# Fitting a nanobody to 6-carboxy-5,6,7,8-tetrahydropterin synthase

A glutamate sits on a helix of our target, 6-carboxy-5,6,7,8-tetrahydropterin synthase, offering both a charged tip for hydrogen bonding and a carbon stem to lean against. Around it, hydrophobic side chains mingle with other charges. What should a nanobody bring to such a surface?

Target sequence: MAEVIIKRKLSFSASHRLHSKHLSDAENLNIYGKCNNFHGHGHNYYATIALKGGVDQKTGMVYNLSDVKKVMEEVITGQLDHKNLDLDVDYFKDNPSTAENIAIVIWDLIKETPIGKYLYSVELIETDNNSVVYMGE

Starting nanobody: QLQLVESGGGLVQAGGSMRLSCAASGSNSAFLMGWHRQAPGKQRELVAAISGEVPFYDDSVKGRFTISRDNTKNTVYLQMNSLKVEDTAVYYCARKDLSEPGKTYWGQGTQVTVSS

Modelled complex:
């Protein structure tokens, strides 16, 4: 039985401010720099979901990519796209909306859908030069 | 205070139908609600989930089971048709909110037994 990793990528736009309730204003400015600007800023994020599994003998697929698309659009785009992460997403009211934490949230959302049992990794690209990968550890 | 109460389980012959209900207390703004099942000696597995009005199904039940919700009663339903002996399990209602990544709220479970 061949094990294969399949991937699907999507994009979403969101605004946020990097700010921690556990840090002073001076510490926030020092650590987050321009990302701490009070009025926030935005990114075009790219999220890639990797699913690992055996190739089904009848279909030749690990999972139907059209169904993966539907899940991702509902649970990633539906929850994050065109949102202010800090104001519109409950987790980020108490946690900084770092790329790391966004990837963890995406993992958690996908994990509770039918594709979750195949979930291998979430990659989130925040800028051309910055990305994170979360593997559920 | 979130509570999930399942009902509707029982004994049914193969080929038959059954409807499970899950009444939720508290906020009706849950990100994801769904049904899992656990057969004897097996791990709990996702059967169906619903986000807003959009349903998702495990391949093993697709075309036979329908998940839906009634916003006026704060209730999620699982309509199970064309039941098979292998559908025998304890069925659990589950709820996931974005505010608590990694936390799933579970009901007590309801037994579904499909006889041949």

Every structure here, and every gain, loss or tie, is computed rather than measured. Each candidate makes changes to the template, the best nanobody so far. Numbering runs sequentially along each chain, without an antibody scheme, and CDR1 to CDR3 are the nanobody's binding loops.

## 1. F31V and S51N

F31 in CDR1 rests against target V75, Q79 and L109, while S51 in CDR2 hydrogen-bonds to target E74. What should we expect from F31V with S51N?

Probably diminished binding, by prediction. The candidate finds no reliable placement, and we cannot divide the blame between its changes.

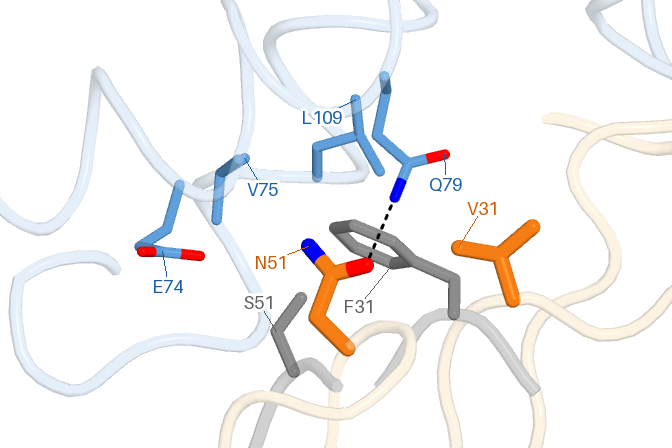
F31V and S51N near target E74, V75, Q79 and L109, with old side chains gray, new ones orange and target residues blue. Throughout, dashed lines are the polar contacts of just the one model drawn; a bond that most other predictions lack is treated as absent in the text.

## 2. F56L

F56 in CDR2 lies against target V71, E74 and P114. Does the F56L candidate hold on more tightly?

Seemingly not; its predicted grip loosens. Its position is uncertain, but leucine, though hydrophobic, may cover this patch less fully than a flat ring.

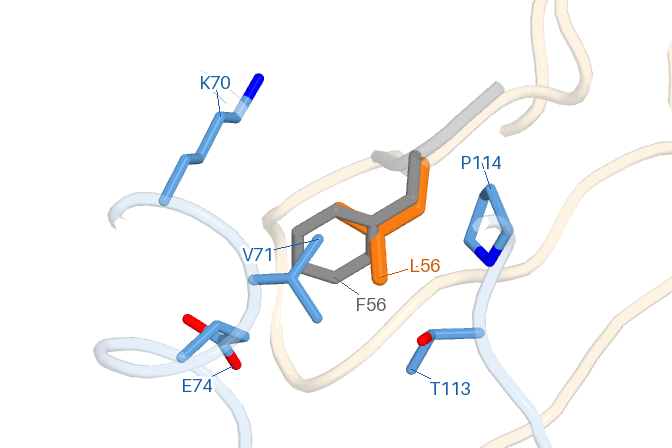
F56L beside target K70, V71, E74, T113 and P114.

## 3. L98D and S99D

In CDR3, L98 contacts target Q79 and L109, and S99 grazes target D90 and Y91. Do L98D and S99D leave binding better or worse?

Worse, the prediction says, with no dependable pose. Together they remove a hydrophobic side chain and bring negative charge near target D90, and either could hurt.

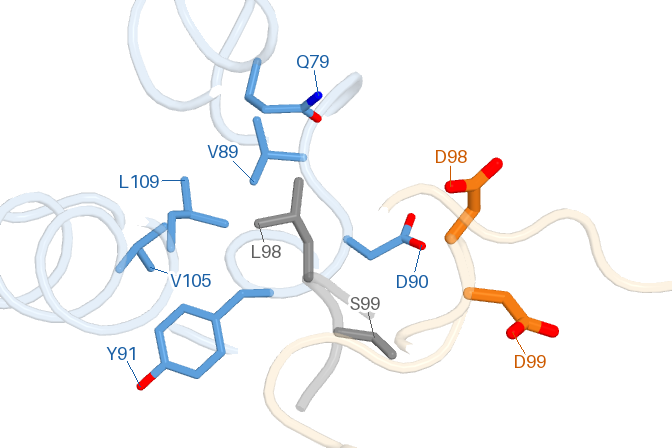
L98D and S99D overlaid on the template's pose, with target Q79, V89, D90, Y91, V105 and L109.

## 4. S51D

Return to the binder's S51 and its hydrogen bond with target E74. Would switching to S51D improve our hit?

No, it is a predicted setback, without a trustworthy pose. A small neutral hydroxyl probably suits the glutamate, whereas aspartate normally cannot donate that bond and carries a repelling charge.

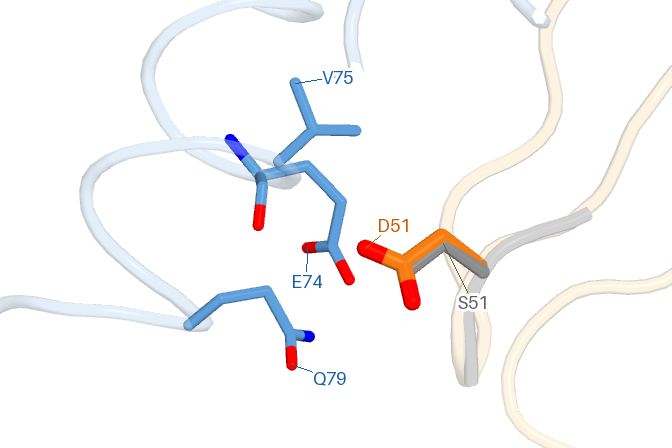
S51D overlaid on the template's pose, with target E74, V75 and Q79.

## 5. S99R

The binder's S99 only brushes target D90 and Y91. What is the expected effect of S99R, which puts a positive charge there?

Binding is expected to diminish. No convincing complex emerges, so contacts cannot explain the loss; a nearby opposite charge does not guarantee a salt bridge.

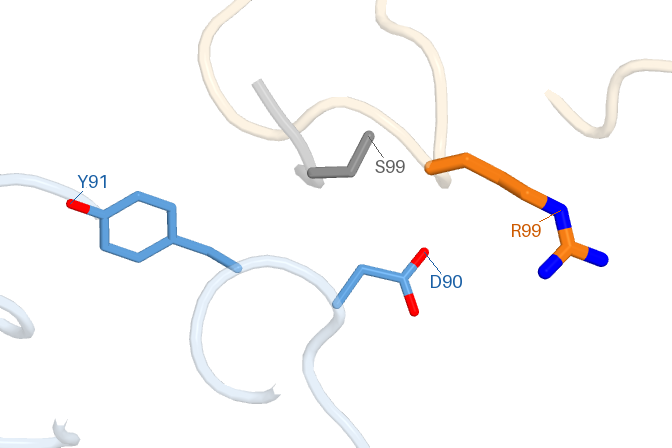
S99R overlaid on the template's pose, with target D90 and Y91.

## 6. S51R and V54R

S51 and V54, both in CDR2, lean on target E74. Does a candidate with S51R and V54R grip more firmly?

Apparently not; the modelled hold weakens and the placement is unsure. Long arginines may crowd a spot that accommodates short side chains, though neither change is tested alone.

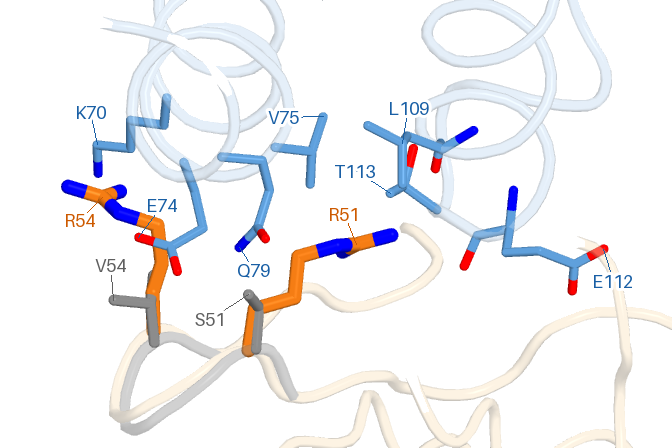
S51R and V54R overlaid on the template's pose, with target K70, E74, V75, Q79, L109, E112 and T113.

## 7. D58S

D58 in CDR2 forms a salt bridge with target K117. Is binding better or worse with D58S?

Worse, as computed, and the starting design remains the template. The pose is unresolved, but losing the charge that pairs with the lysine is a plausible cause.

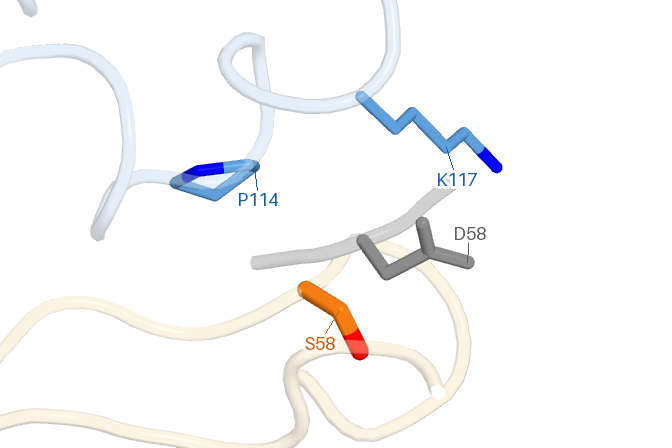
D58S beside target P114 and K117.

## 8. P101V

P101 in CDR3 sits against target Y91 and D108. Would trading the template for P101V give us a better hit?

Yes, a large predicted improvement, and we carry it forward. Valine keeps those contacts and reaches target I104 and V105, while the binder's L98 gains a backbone-to-backbone hydrogen bond with target Y91. The branched side chain probably fills a hydrophobic recess, and removing proline's ring may let the loop settle.

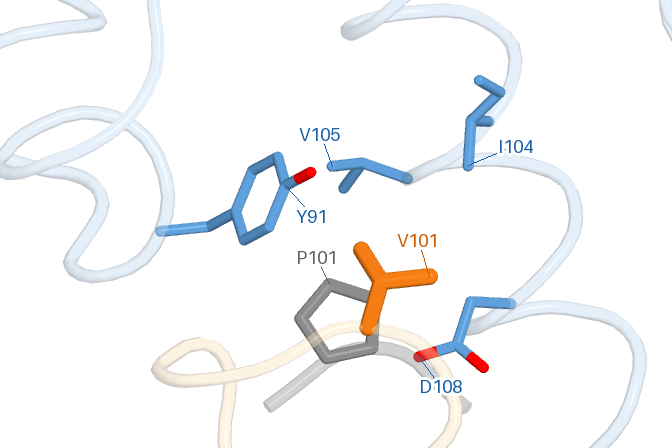
P101V among target Y91, I104, V105 and D108.

## 9. F56Y

The binder's F56 meets target V71, E74 and P114. What should we expect when F56Y adds just a hydroxyl?

Greatly diminished binding is predicted, with no credible pose. Perhaps this site has neither room nor a suitable partner for a polar tip on the ring.

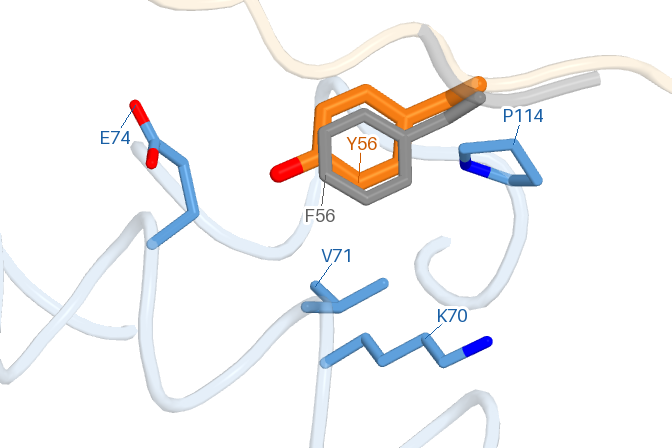
F56Y beside target K70, V71, E74 and P114.

## 10. S51Y

The binder's S51 hydrogen-bonds to target E74, and tyrosine also bears a hydroxyl. Does S51Y tighten the hold?

Seemingly not; the computed grip loosens sharply. Tyrosine touches target E74, V75 and Q79, but the hydrogen bond disappears and the binder's V101 loses target I104. The bulk may be nudging the nanobody out of position.

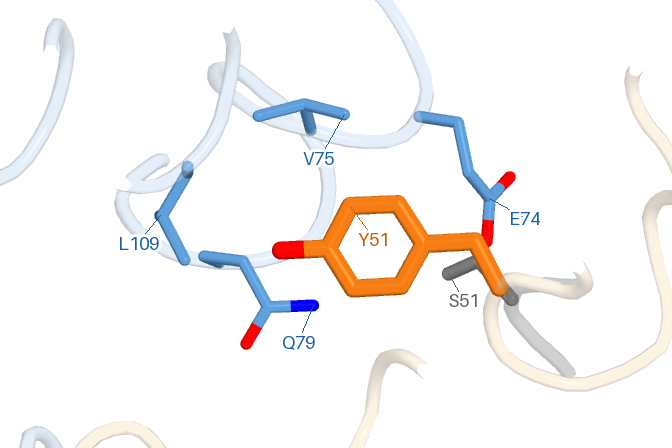
S51Y beside target E74, V75, Q79 and L109.

## 11. V54H and L98H

The binder's V54 touches target E74, while its L98 meets target Q79, V89 and L109 and bonds to the backbone of target Y91. With V54H and L98H, how does the nanobody's binding compare with the template's?

It is far worse, by prediction, with no settled placement. Polar rings may be poor substitutes for these hydrocarbon side chains, though we cannot say which change costs more.

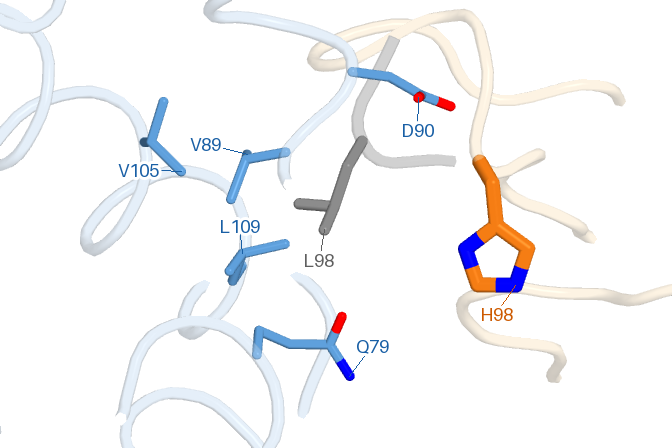
L98H overlaid on the template's pose, with target Q79, V89, D90, V105 and L109.

## 12. F56W

Consider again the binder's F56, against target V71, E74 and P114. Would the larger ring of F56W improve our hit?

No, it is a major predicted setback. Tryptophan keeps target V71 and P114 but trades E74 for T113, and the binder's D58 loses its salt bridge to target K117. An oversized ring seems to disturb its neighbours.

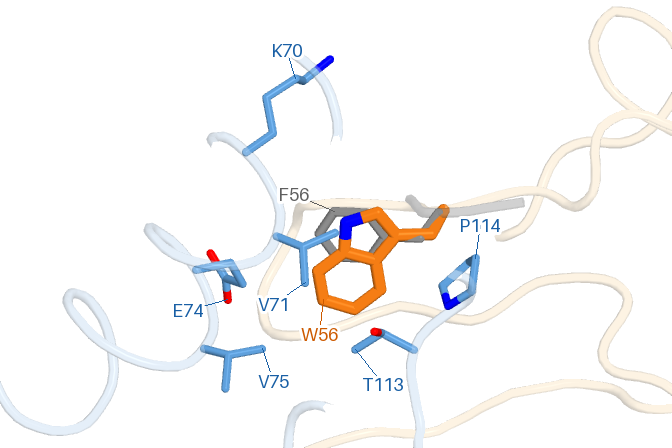
F56W among target K70, V71, E74, V75, T113 and P114.

## 13. E100W

E100 in CDR3 makes only glancing contact with target Y91 and D108. What binding outcome do you expect from E100W?

Probably weaker binding, as modelled. Tryptophan merely skims the same residues, and the binder's V101 slips off target I104, so the bulk may unsettle useful packing without adding any.

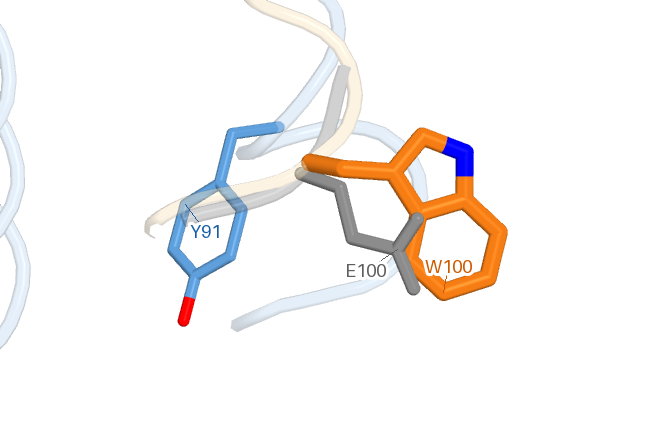
E100W near target Y91.

## 14. F31V

The binder's F31 still lies against target V75, Q79 and L109. Does F31V, on its own, hold the target more tightly?

Seemingly yes; predicted binding improves, and this becomes the template. Valine keeps target Q79 and L109 and gives up V75, while the binder's L32 gains target T113. A smaller side chain may let CDR1 sit more comfortably. That casts suspicion on S51N in the first candidate, although the template differs.

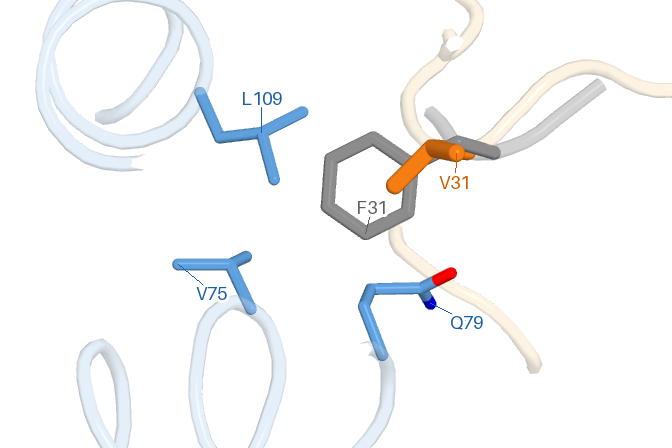
F31V beside target V75, Q79 and L109.

## 15. N28S and K103H

N28 in CDR1 has no lasting contact with the target, and K103 in CDR3 scarcely reaches target D108. Do N28S and K103H leave binding better or worse?

Neither; predicted binding looks about equal, and the template stays. Neither new residue engages the target consistently, which suggests these positions are peripheral.

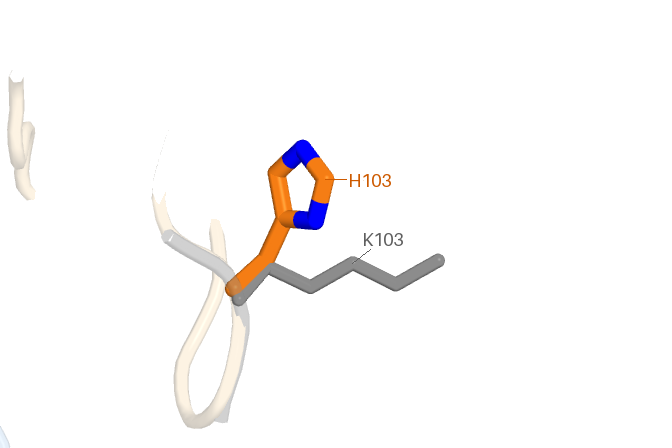
K103H, with no target residue close enough to draw.

## 16. G52H and T104V

G52 in CDR2 lightly touches target E74, and T104 in CDR3 hydrogen-bonds to target E112. Would adopting G52H with T104V improve our hit?

Yes, an improvement is predicted, and both enter the template. H52 makes no stable contact, while V104 rests on target E112 without the hydrogen bond. The binder's K96 gains target L109, and its L32 loses target T113. Closer CDR3 packing may be responsible, but neither change can claim the credit alone.

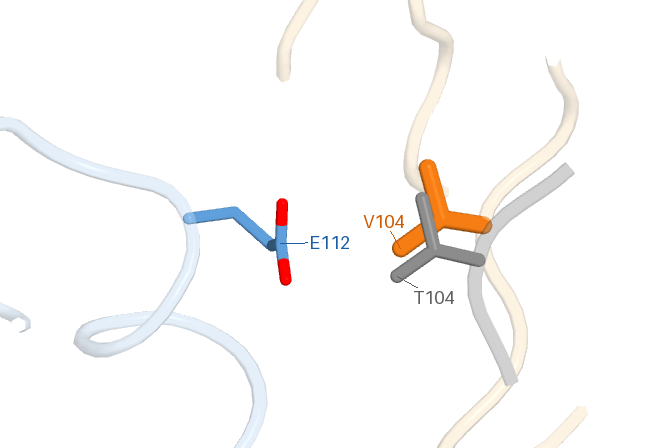
T104V beside target E112.

## 17. V31N and S51K

The binder's V31 contacts target Q79 and L109, and its S51 retains the hydrogen bond to target E74. What do we expect from V31N with S51K?

Probably reduced binding, by prediction. N31 has no steady partner, and K51 lies along target E74 and V75 without a salt bridge. New hydrogen bonds join binder H52 to target E74 and the binder's P55 backbone to target K70. However, binder L32 loses target V75 and binder K96 loses target L109, so the lost contacts may outweigh the new bonds.

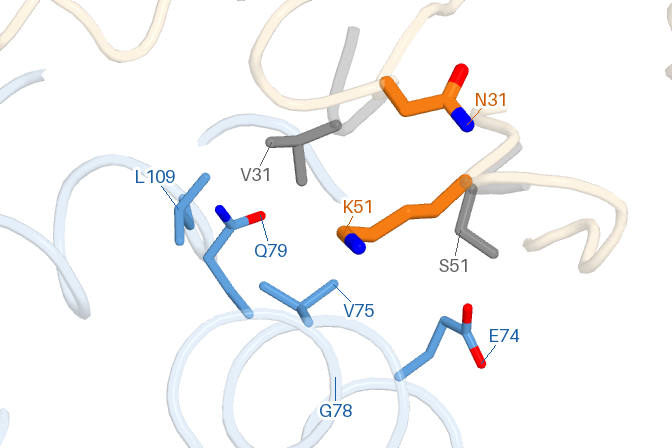
S51K and V31N near target E74, V75, G78, Q79 and L109.

## 18. F56I and K96N

The binder's F56 now touches target K70, V71, E74 and P114. K96 in CDR3 forms a salt bridge with target D108 and leans on target L109 and E112. Do F56I and K96N strengthen the grip?

Seemingly not; the predicted hold is far looser, with no reliable pose. Losing the ring, the charge or both could account for it.

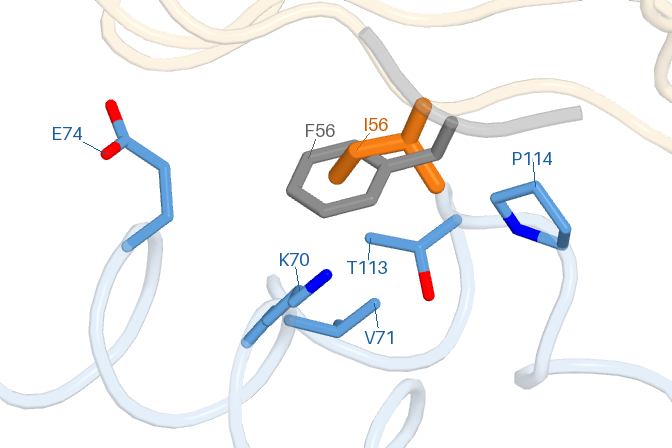
F56I beside target K70, V71, E74, T113 and P114.

## What does this target want?

The best design overall is candidate 16, which carries F31V, G52H, P101V and T104V and is predicted to bind far better than the start.

Its sequence: QLQLVESGGGLVQAGGSMRLSCAASGSNSAVLMGWHRQAPGKQRELVAAISHEVPFYDDSVKGRFTISRDNTKNTVYLQMNSLKVEDTAVYYCARKDLSEVGKVYWGQGTQVTVSS

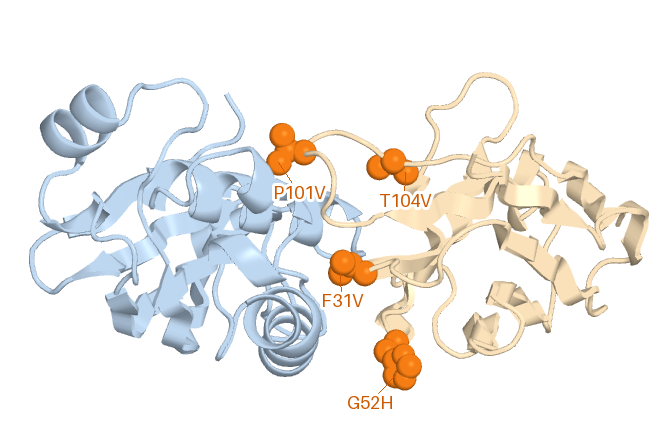
The whole final complex, with the target pale blue, the binder pale orange and side chains that differ from the start as orange spheres.

The predictions favor compact hydrophobic side chains on the binder. The clearest case is valine at 101, against target Y91, I104 and V105. Valine at 31 and, on evidence from paired changes, leucine at 98 suit the patch around target Q79 and L109. The binder's H52 and V104 are supported only as a pair.

In CDR2, they favor a small serine at 51 to hydrogen-bond with target E74, phenylalanine at 56 against target V71 and P114, and aspartate at 58 opposite target K117. Salt bridges from binder K96 to target D108 and from framework K62 to target D67 also persist, though neither is tested alone.

What should we avoid? The predictions discourage resizing the binder's ring at 56 or giving it a polar tip, putting bulk or charge at 51, and placing arginine at 99 or tryptophan at 100. On this surface they favor a close fit over a bigger side chain, even where an opposite charge lies nearby.